# Fitting a nanobody to the helix and loops of a bacterial isomerase

A protein surface that mixes oily and polar side chains poses an awkward problem. A binder gains by covering the hydrocarbon, but each amide or carboxylate it buries loses its water and needs another partner. This site on bacterial (4S)-4-hydroxy-5-phosphonooxypentane-2,3-dione isomerase was such a mixture, spread over a helix, neighboring loops and a strand.

The target sequence: MYVTCVYVWVKPENVNDFIQASLENHNYSAKEPGNLRFDVLQSNNDPIQFLLYEAYDSLEAAAAHKQTPHYLRWKETVAPWMAKPREGIPYRALAPQIPLS

The starting binder, a 119-residue nanobody: QVKLQESGGGLVQPGESLTLSCAVSVRLFDNINLGWYRQAPGKQREMVASIYGLDATVYLDSVKGRFTVSRDNTKNTVKLQMNSLKPEDTAIYYCNALRLLGRGYATYWGQGTQVTVSS

Computed backbone of the complex, before any changes:
């Protein structure tokens, strides 16, 4: 299981835009071969802060995500809305061990 | 379908205050993001103030400290208190709702209310 947490900081004027673009990216990403989760989370404390929780069954499936048309479109679309560069940090999943299905 | 109806616009002098109100046709659960946008002649529509979740707010930098957005869940209304108004605040103000539908969303706009601050 390959997990990446992507930390995002969005310009205040673009929070609504980012939500919409990221929900569309979620819908396509959740249907990718080997995708286990693709959660879009917004901080309750600071609405400009988001966490994308991305889980794939293999490193190869996670790498394939970055070659998809929906990811490339999302990346280009959200770039001008970033308050600072996103941070993608890989994690080892210790718990829970999520069943596939 | 969500319906949004703005009220409270008008003509004011610099330094004066206005309160905009938006009636929302559905209950204001935490799955609906609410906000105010404005559009001045010849400019693109811009976010002014928005509420996410229960009470987390964001503001356009130029209105921060002067404008306050709030929601009243018992009256199904969203308000924008605009203090210390300036001529550059002159615009049509629109109420906006983004309703989260699990894997989808729907966006709704009011018809707008004119705010004019004399120069």
């Amino acid at each position: 299981m390959y997990v990446t947490c992507v930390y995002v900081w969005v310009k205040p004027e673009n929070v609504n835009d980012f939500i919409q673009a990221s929900l569309e990216n979620h819908n396509y990403s959740a249907k990718e071969p080997g995708n286990l989760r693709f959660d879009v989370l917004q901080s309750n404390n600071d609405p400009i802060q988001f966490l994308l929780y991305e889980a794939y069954d293999s490193l190869e499936a996670a790498a394939a995500h970055k070659q998809t048309p929906h990811y490339l479109r999302w990346k280009e679309t959200v770039a001008p809305w970033m308050a600072k560069p996103r941070e993608g940090i890989p994690y080892r999943a210790l718990a829970p061990q999520i069943p596939l299905s | 379908q969500v319906k949004l109806q703005e009220s409270g616009g008008g003509l004011v002098q610099p330094g004066e205050s206005l309160t905009l109100s938006c009636a929302v046709s559905v209950r204001l659960f935490d799955n609906i993001n609410l906000g105010w946008y404005r559009q001045a002649p010849g400019k693109q529509r811009e976010m002014v103030a928005s509420i996410y979740g229960l009470d987390a707010t964001v503001y356009l930098d130029s209105v921060k400290g002067r404008f306050t957005v709030s929601r009243d869940n018992t009256k199904n209304t969203v308000k924008l208190q605009m203090n210390s108004l300036k001529p550059e605040d002159t615009a049509i103000y629109y109420c906006n709702a983004l309703r989260l539908l699990g894997r989808g969303y729907a966006t709704y706009w009011g018809q707008g209310t004119q705010v004019t601050v004399s120069s």

Residues are numbered sequentially along each chain, not by an antibody scheme. All structures and binding outcomes here were computed with a model, and none was measured. A script chose the nanobody mutations, and each variant was compared with the parent sequence, meaning the best design up to that point.

## Where CDR2 and CDR3 met the target

The first variant was Y52H+L98S. Binder Y52, in CDR2, had rested against target V15, I19, Q42 and P47 and hydrogen-bonded to the backbone of N16. Binder L98, in CDR3, had covered target N16, I19 and Q20. When the pair was introduced, predicted binding was greatly weakened. The model could not place the nanobody with confidence, perhaps because two smaller, more polar side chains left the target's I19 poorly covered.

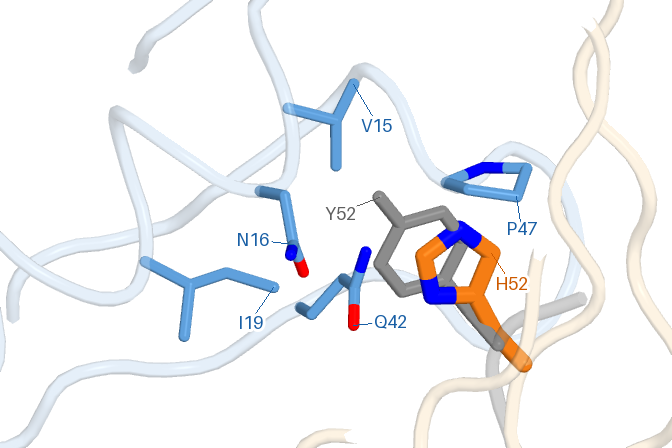
Y52H overlaid on the parent pose near target V15, N16, I19, Q42 and P47, with the old side chain gray, the new one orange and target residues blue. Here and below, any dashes link polar atoms that lie close in one sampled model; the text counts only contacts that most of the models share.

Y52F+L98T+Y105H changed the same positions plus CDR3's Y105, which had lain along target Q20, L23 and E24 and hydrogen-bonded to E24. In this variant, the modelled interaction was weakened. No reliable pose emerged. Phenylalanine kept the ring at 52, so the lost hydrocarbon at 98 and 105 was a plausible, though unisolated, cause.

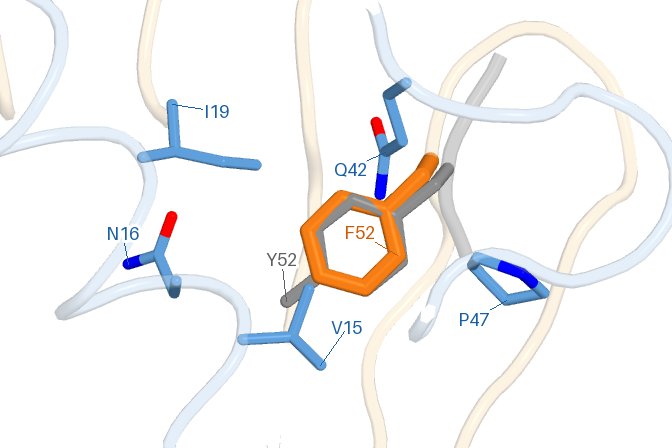
Y52F beside target V15, N16, I19, Q42 and P47.

## CDR3 along the helix

Next came G102Y+R103G+T107N. Binder G102 had made no lasting contact, R103 had hydrogen-bonded through its backbone to target N27, and T107 had hydrogen-bonded to target Q20. Here the computed call was that binding went up, and this became the parent sequence. G103 kept the backbone bond, which needs no side chain, while Y102 made no steady contact and N107 only grazed Q20. These contacts did not explain the gain.

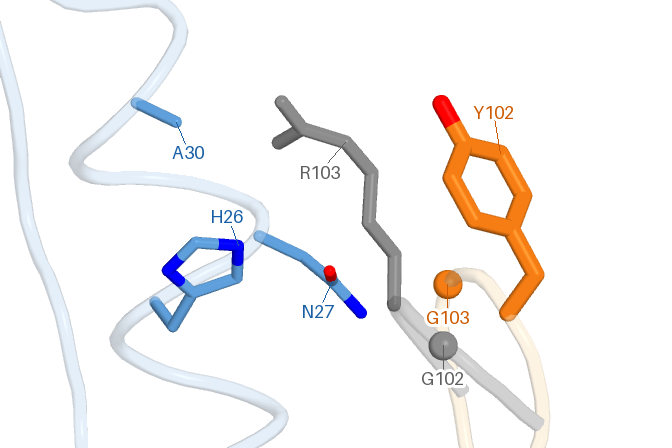
R103G and G102Y near target H26, N27 and A30.

Y52F+G103R+Y105F restored the arginine and removed the hydroxyls that could bond Y52 to target N16 and Y105 to target E24. When it came to this trio, predicted binding stayed about where it was, and the parent was retained. F52 kept all of the tyrosine's packing, and F105 still covered target Q20 and L23. Hydrogen bonds from 52, 103 and 105 disappeared, as did one from binder N96 to target N16. The rings therefore seemed to matter more than those bonds.

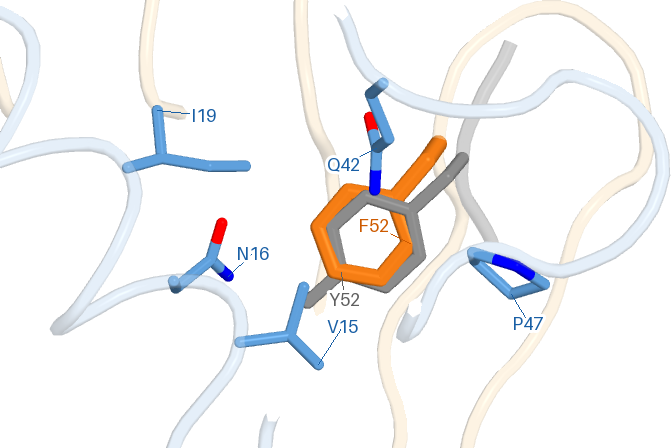
Y52F with target V15, N16, I19, Q42 and P47.

T57P+Y105V+N107Y replaced the helix-covering Y105 and two peripheral residues, T57 at the edge of target P47 and N107 beside target Q20. According to the prediction, this variant bound far worse than the parent sequence. It had no dependable pose. Valine was probably too short to span the helix, although proline could also have distorted CDR2.

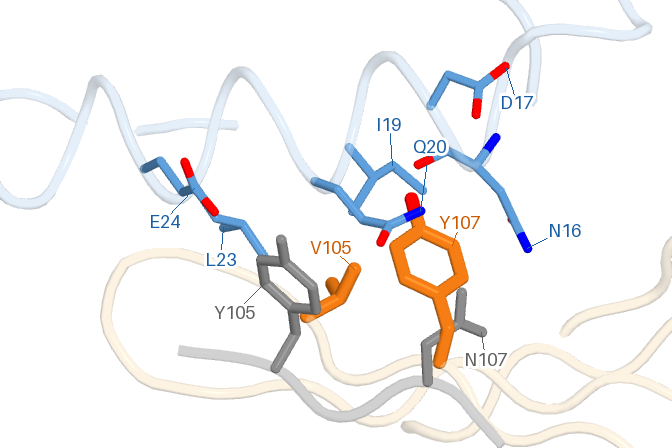
Y105V and N107Y overlaid on the parent pose, with target N16, D17, I19, Q20, L23 and E24.

I32L+L100I exchanged isomers. I32, in CDR1, had no regular target contact, and L100 had only brushed target I19 and L23. With both introduced, expected binding was essentially unchanged, and neither was kept. L32 remained out of contact, while I100 settled against L23, a sensible hydrophobic pairing that brought no evident benefit in this combination.

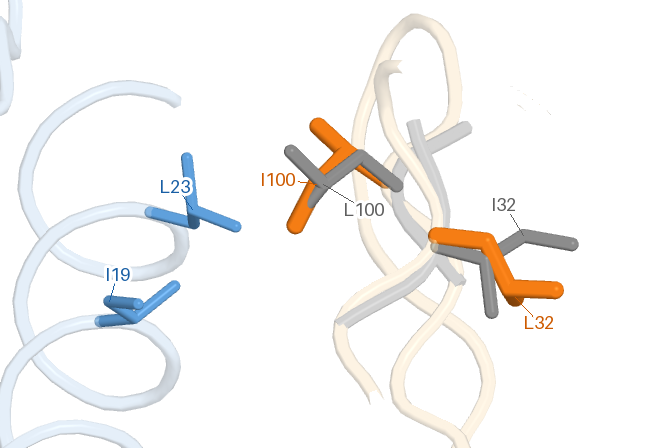
L100I and I32L, shown with target I19 and L23.

## CDR2 and the target's loops

Y52T+G103D altered the ring lying between target V15 and P47 and the glycine bonded to target N27. In this variant, the predicted interaction was much weaker. The model found no convincing arrangement. Threonine could hardly fill the ring's space, and aspartate may have added an unwelcome charge near a helix carrying E24.

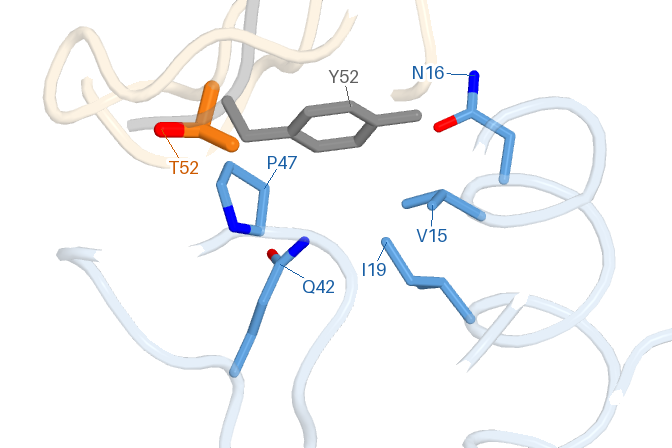
Y52T among target V15, N16, I19, Q42 and P47.

Y52P+L98M+G104E changed both residues packed against target I19, along with a glycine that had skimmed target L23. The model's call was that binding fell sharply. With the pose uncertain, I could only infer that proline removed the ring and constrained CDR2. Methionine and glutamate could not be judged separately.

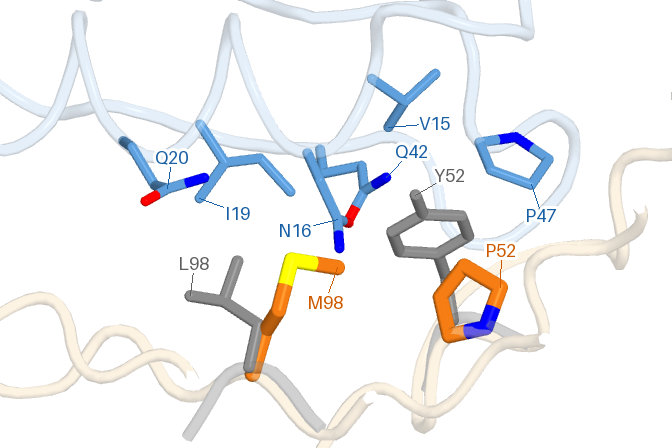
Y52P and L98M overlaid on the parent pose, with target V15, N16, I19, Q20, Q42 and P47.

In V58H+Y59W+L100I, the old V58 had sat against target P47, Y59 had grazed target P12, and L100 had lightly met target I19 and L23. For this set, computed binding got far worse. H58 lay against target P12 and I48, W59 made no steady contact, and I100 packed on L23. Binder N33 gained a hydrogen bond to target N16, but Y52 lost its own, along with its packing on I19 and Q42. The bulkier CDR2 residues may have shifted the loop.

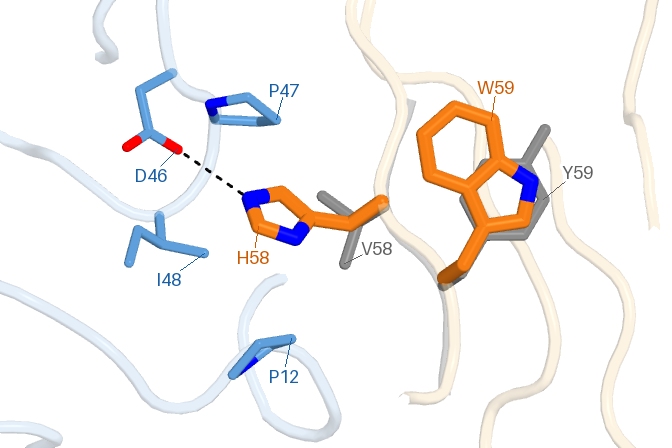
V58H and Y59W near target P12, D46, P47 and I48.

## The helix face around target Q20

A56Y+L98G+Y105W enlarged the alanine touching target P47 and changed both residues packed on target Q20. According to the prediction, it bound much more weakly than the parent sequence. No trustworthy pose remained. Glycine probably left a gap at 98, while either larger ring could have crowded the interface.

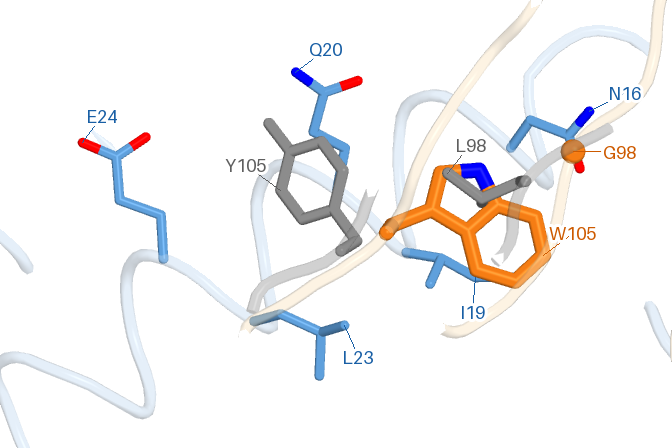
Y105W and L98G with target N16, I19, Q20, L23 and E24.

V58Y+L98R+Y105A again replaced the pair over the target helix, together with the valine beside target P47. Once these were introduced, modelled binding was severely weakened. The nanobody's placement was uncertain. Arginine would bring charge to the target's oily I19, and alanine would uncover L23, either of which might have been costly.

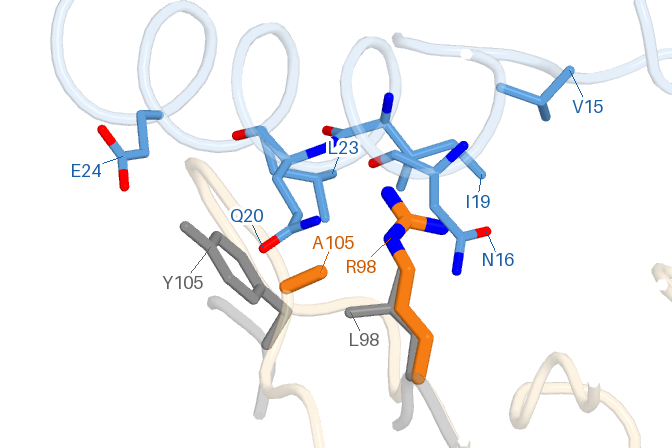
L98R and Y105A overlaid on the parent pose, with target V15, N16, I19, Q20, L23 and E24.

Y52H+L98V+N107Y changed the two residues sharing target I19 and the asparagine at the margin of target Q20. In this variant, the computed interaction was greatly weakened, and the pose was again unresolved. Valine is hydrophobic but shorter than leucine, so reach may have mattered, although the accompanying histidine and tyrosine prevented a firm conclusion.

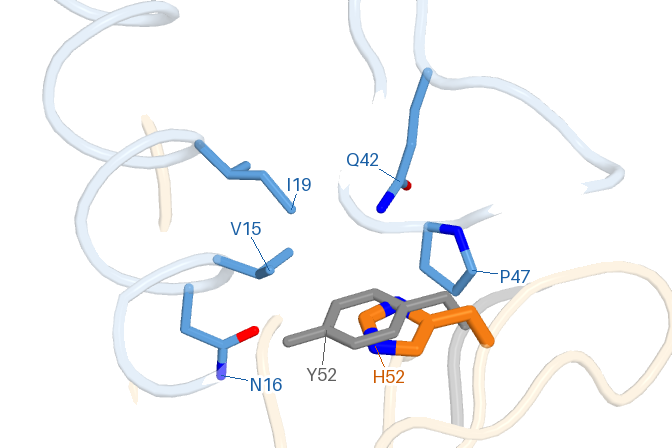
Y52H overlaid on the parent pose, with target V15, N16, I19, Q42 and P47.

A56S+G104P+Y105R replaced the alanine on target P47, the glycine near target L23 and the tyrosine bonded to target E24. The predicted call was a steep drop in binding. The nanobody adopted a different pose, in which none of the new residues held a steady contact. Arginine might have paired with E24, but the lost ring or a stiffened CDR3 apparently outweighed that possibility.

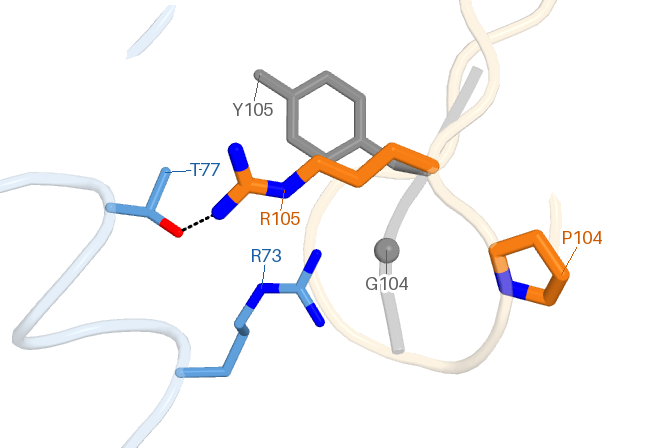
Y105R and G104P, with the old binder overlaid on the new pose near target R73 and T77.

## The margins of the interface

R99E+L100I reversed the charge of a CDR3 residue with no lasting target contact and changed the leucine brushing target I19 and L23. With this pair, predicted binding got better, and the variant became the parent sequence. I100 packed on L23, while E99 stayed clear of the target. Since L100I had brought no gain alongside I32L, E99 may have helped indirectly, but neither mutation was tested alone.

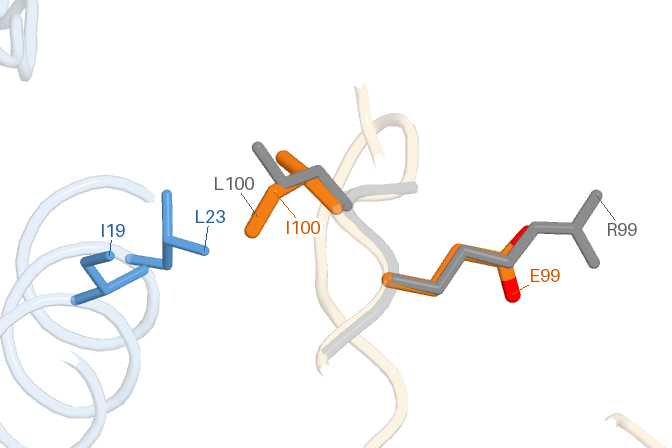
L100I and R99E, shown with target I19 and L23.

F29S+D30E+V58G changed two CDR1 residues without steady contacts and removed the side chain resting on target P47. According to the prediction, it bound better than the parent sequence, which it replaced. None of the new residues touched the target consistently. Binder N33 gained a hydrogen bond to target N16, Y52 lost its bond and packing there, and framework M47 left target P12. Glycine may have let CDR2 resettle, but the contacts offered no clear explanation.

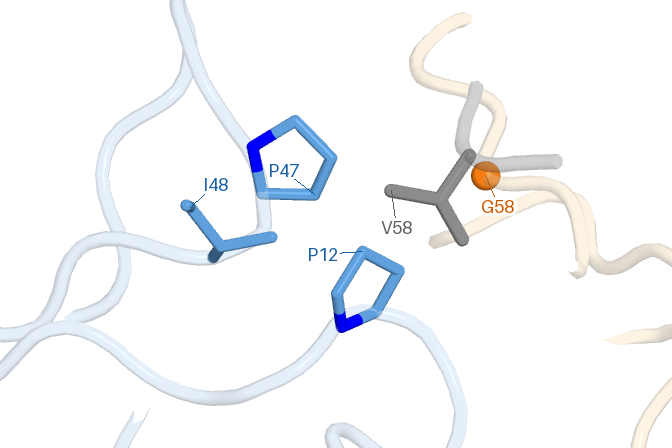
V58G near target P12, P47 and I48.

## Target Q20, E24 and N27

Y52D+G103W+Y105W replaced Y52, now resting on target V15 and P47, as well as the glycine bonded to target N27 and the tyrosine along the helix. When these were introduced, expected binding was drastically weakened. No pose was well supported. Aspartate was a poor chemical match for valine and proline, and two tryptophans may have overfilled CDR3.

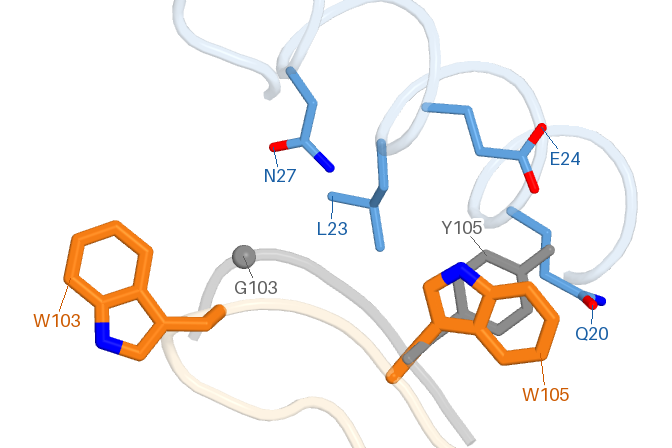
Y105W and G103W overlaid on the parent pose, with target Q20, L23, E24 and N27.

Y59W+G103E+Y105D changed the tyrosine skirting target P12 and the residues bonded to target N27 and E24. In this variant, the predicted interaction was far weaker. The model could not settle on a pose. Likely reasons were the missing ring at 105 and repulsion between the new carboxylates and E24.

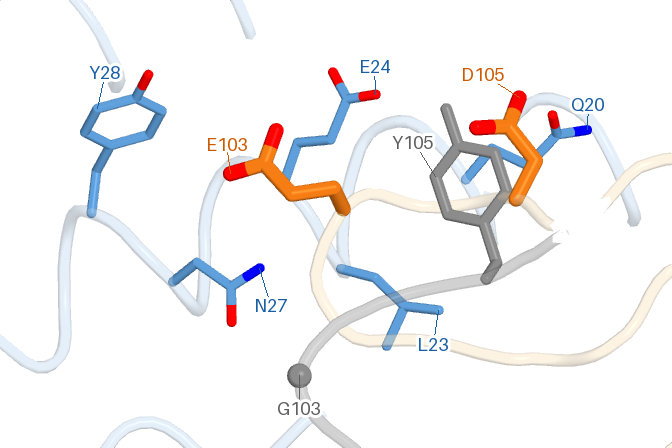
Y105D and G103E overlaid on the parent pose, with target Q20, L23, E24, N27 and Y28.

Y59N+N107M altered the same light contact with target P12 and replaced N107, which in this parent hydrogen-bonded to target Q20. The computed call was that binding went down. N59 still grazed P12, while M107 lay against Q20 without a hydrogen bond. Losing that polar partner could explain the decline, although Y59N may have contributed.

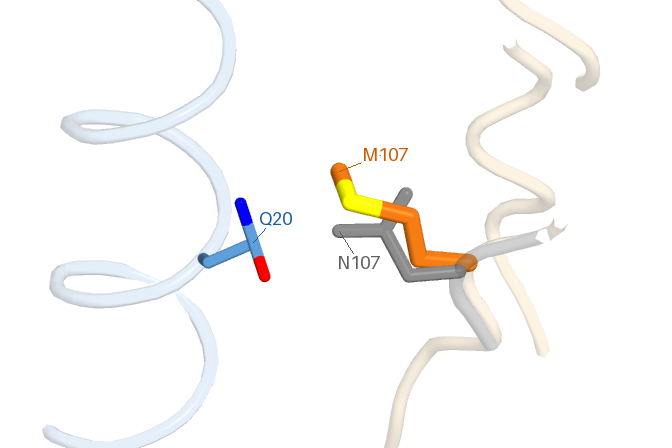
N107M beside target Q20.

## The whole interface

The best design carried F29S+D30E+V58G+R99E+L100I+G102Y+R103G+T107N. It was predicted to bind far better than the starting nanobody, with moderate confidence in the modelled interface.

Its sequence: QVKLQESGGGLVQPGESLTLSCAVSVRLSENINLGWYRQAPGKQREMVASIYGLDATGYLDSVKGRFTVSRDNTKNTVKLQMNSLKPEDTAIYYCNALEILYGGYANYWGQGTQVTVSS

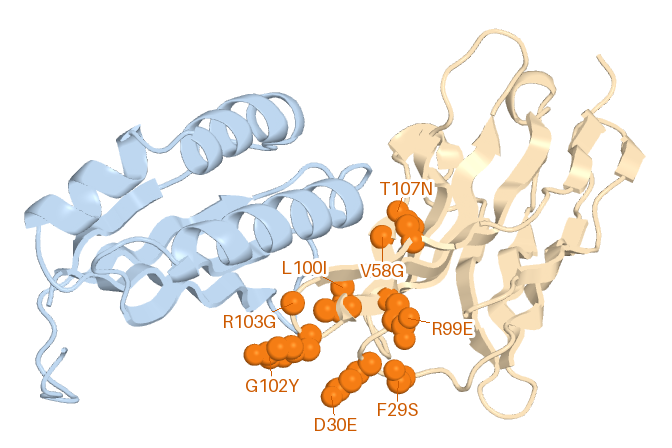
The final complex, with the target pale blue, the binder pale orange and side chains that differ from the start as orange spheres.

The predictions favored a hydrophobic core of binder Y52 on target V15 and P47, L98 over target N16, I19 and Q20, and Y105 along target Q20, L23 and E24. Positions 52 and 105 appeared to need a six-membered aromatic ring, with the hydroxyl dispensable. Every variant that replaced L98 fared worse, though always with other mutations present.

Around that core, the favored design placed binder I100 on target L23, a small A56 on target P47 and M47 on target E13. Polar N33 and N107 partnered target N16 and Q20, and the G103 backbone met target N27. The predictions argued against shrinking or charging the core residues, putting acids near target E24, and adding bulk at 56 to 59 or prolines in the contacting loops. Because the mutations came in groups, these were patterns across variants rather than proven effects of single residues.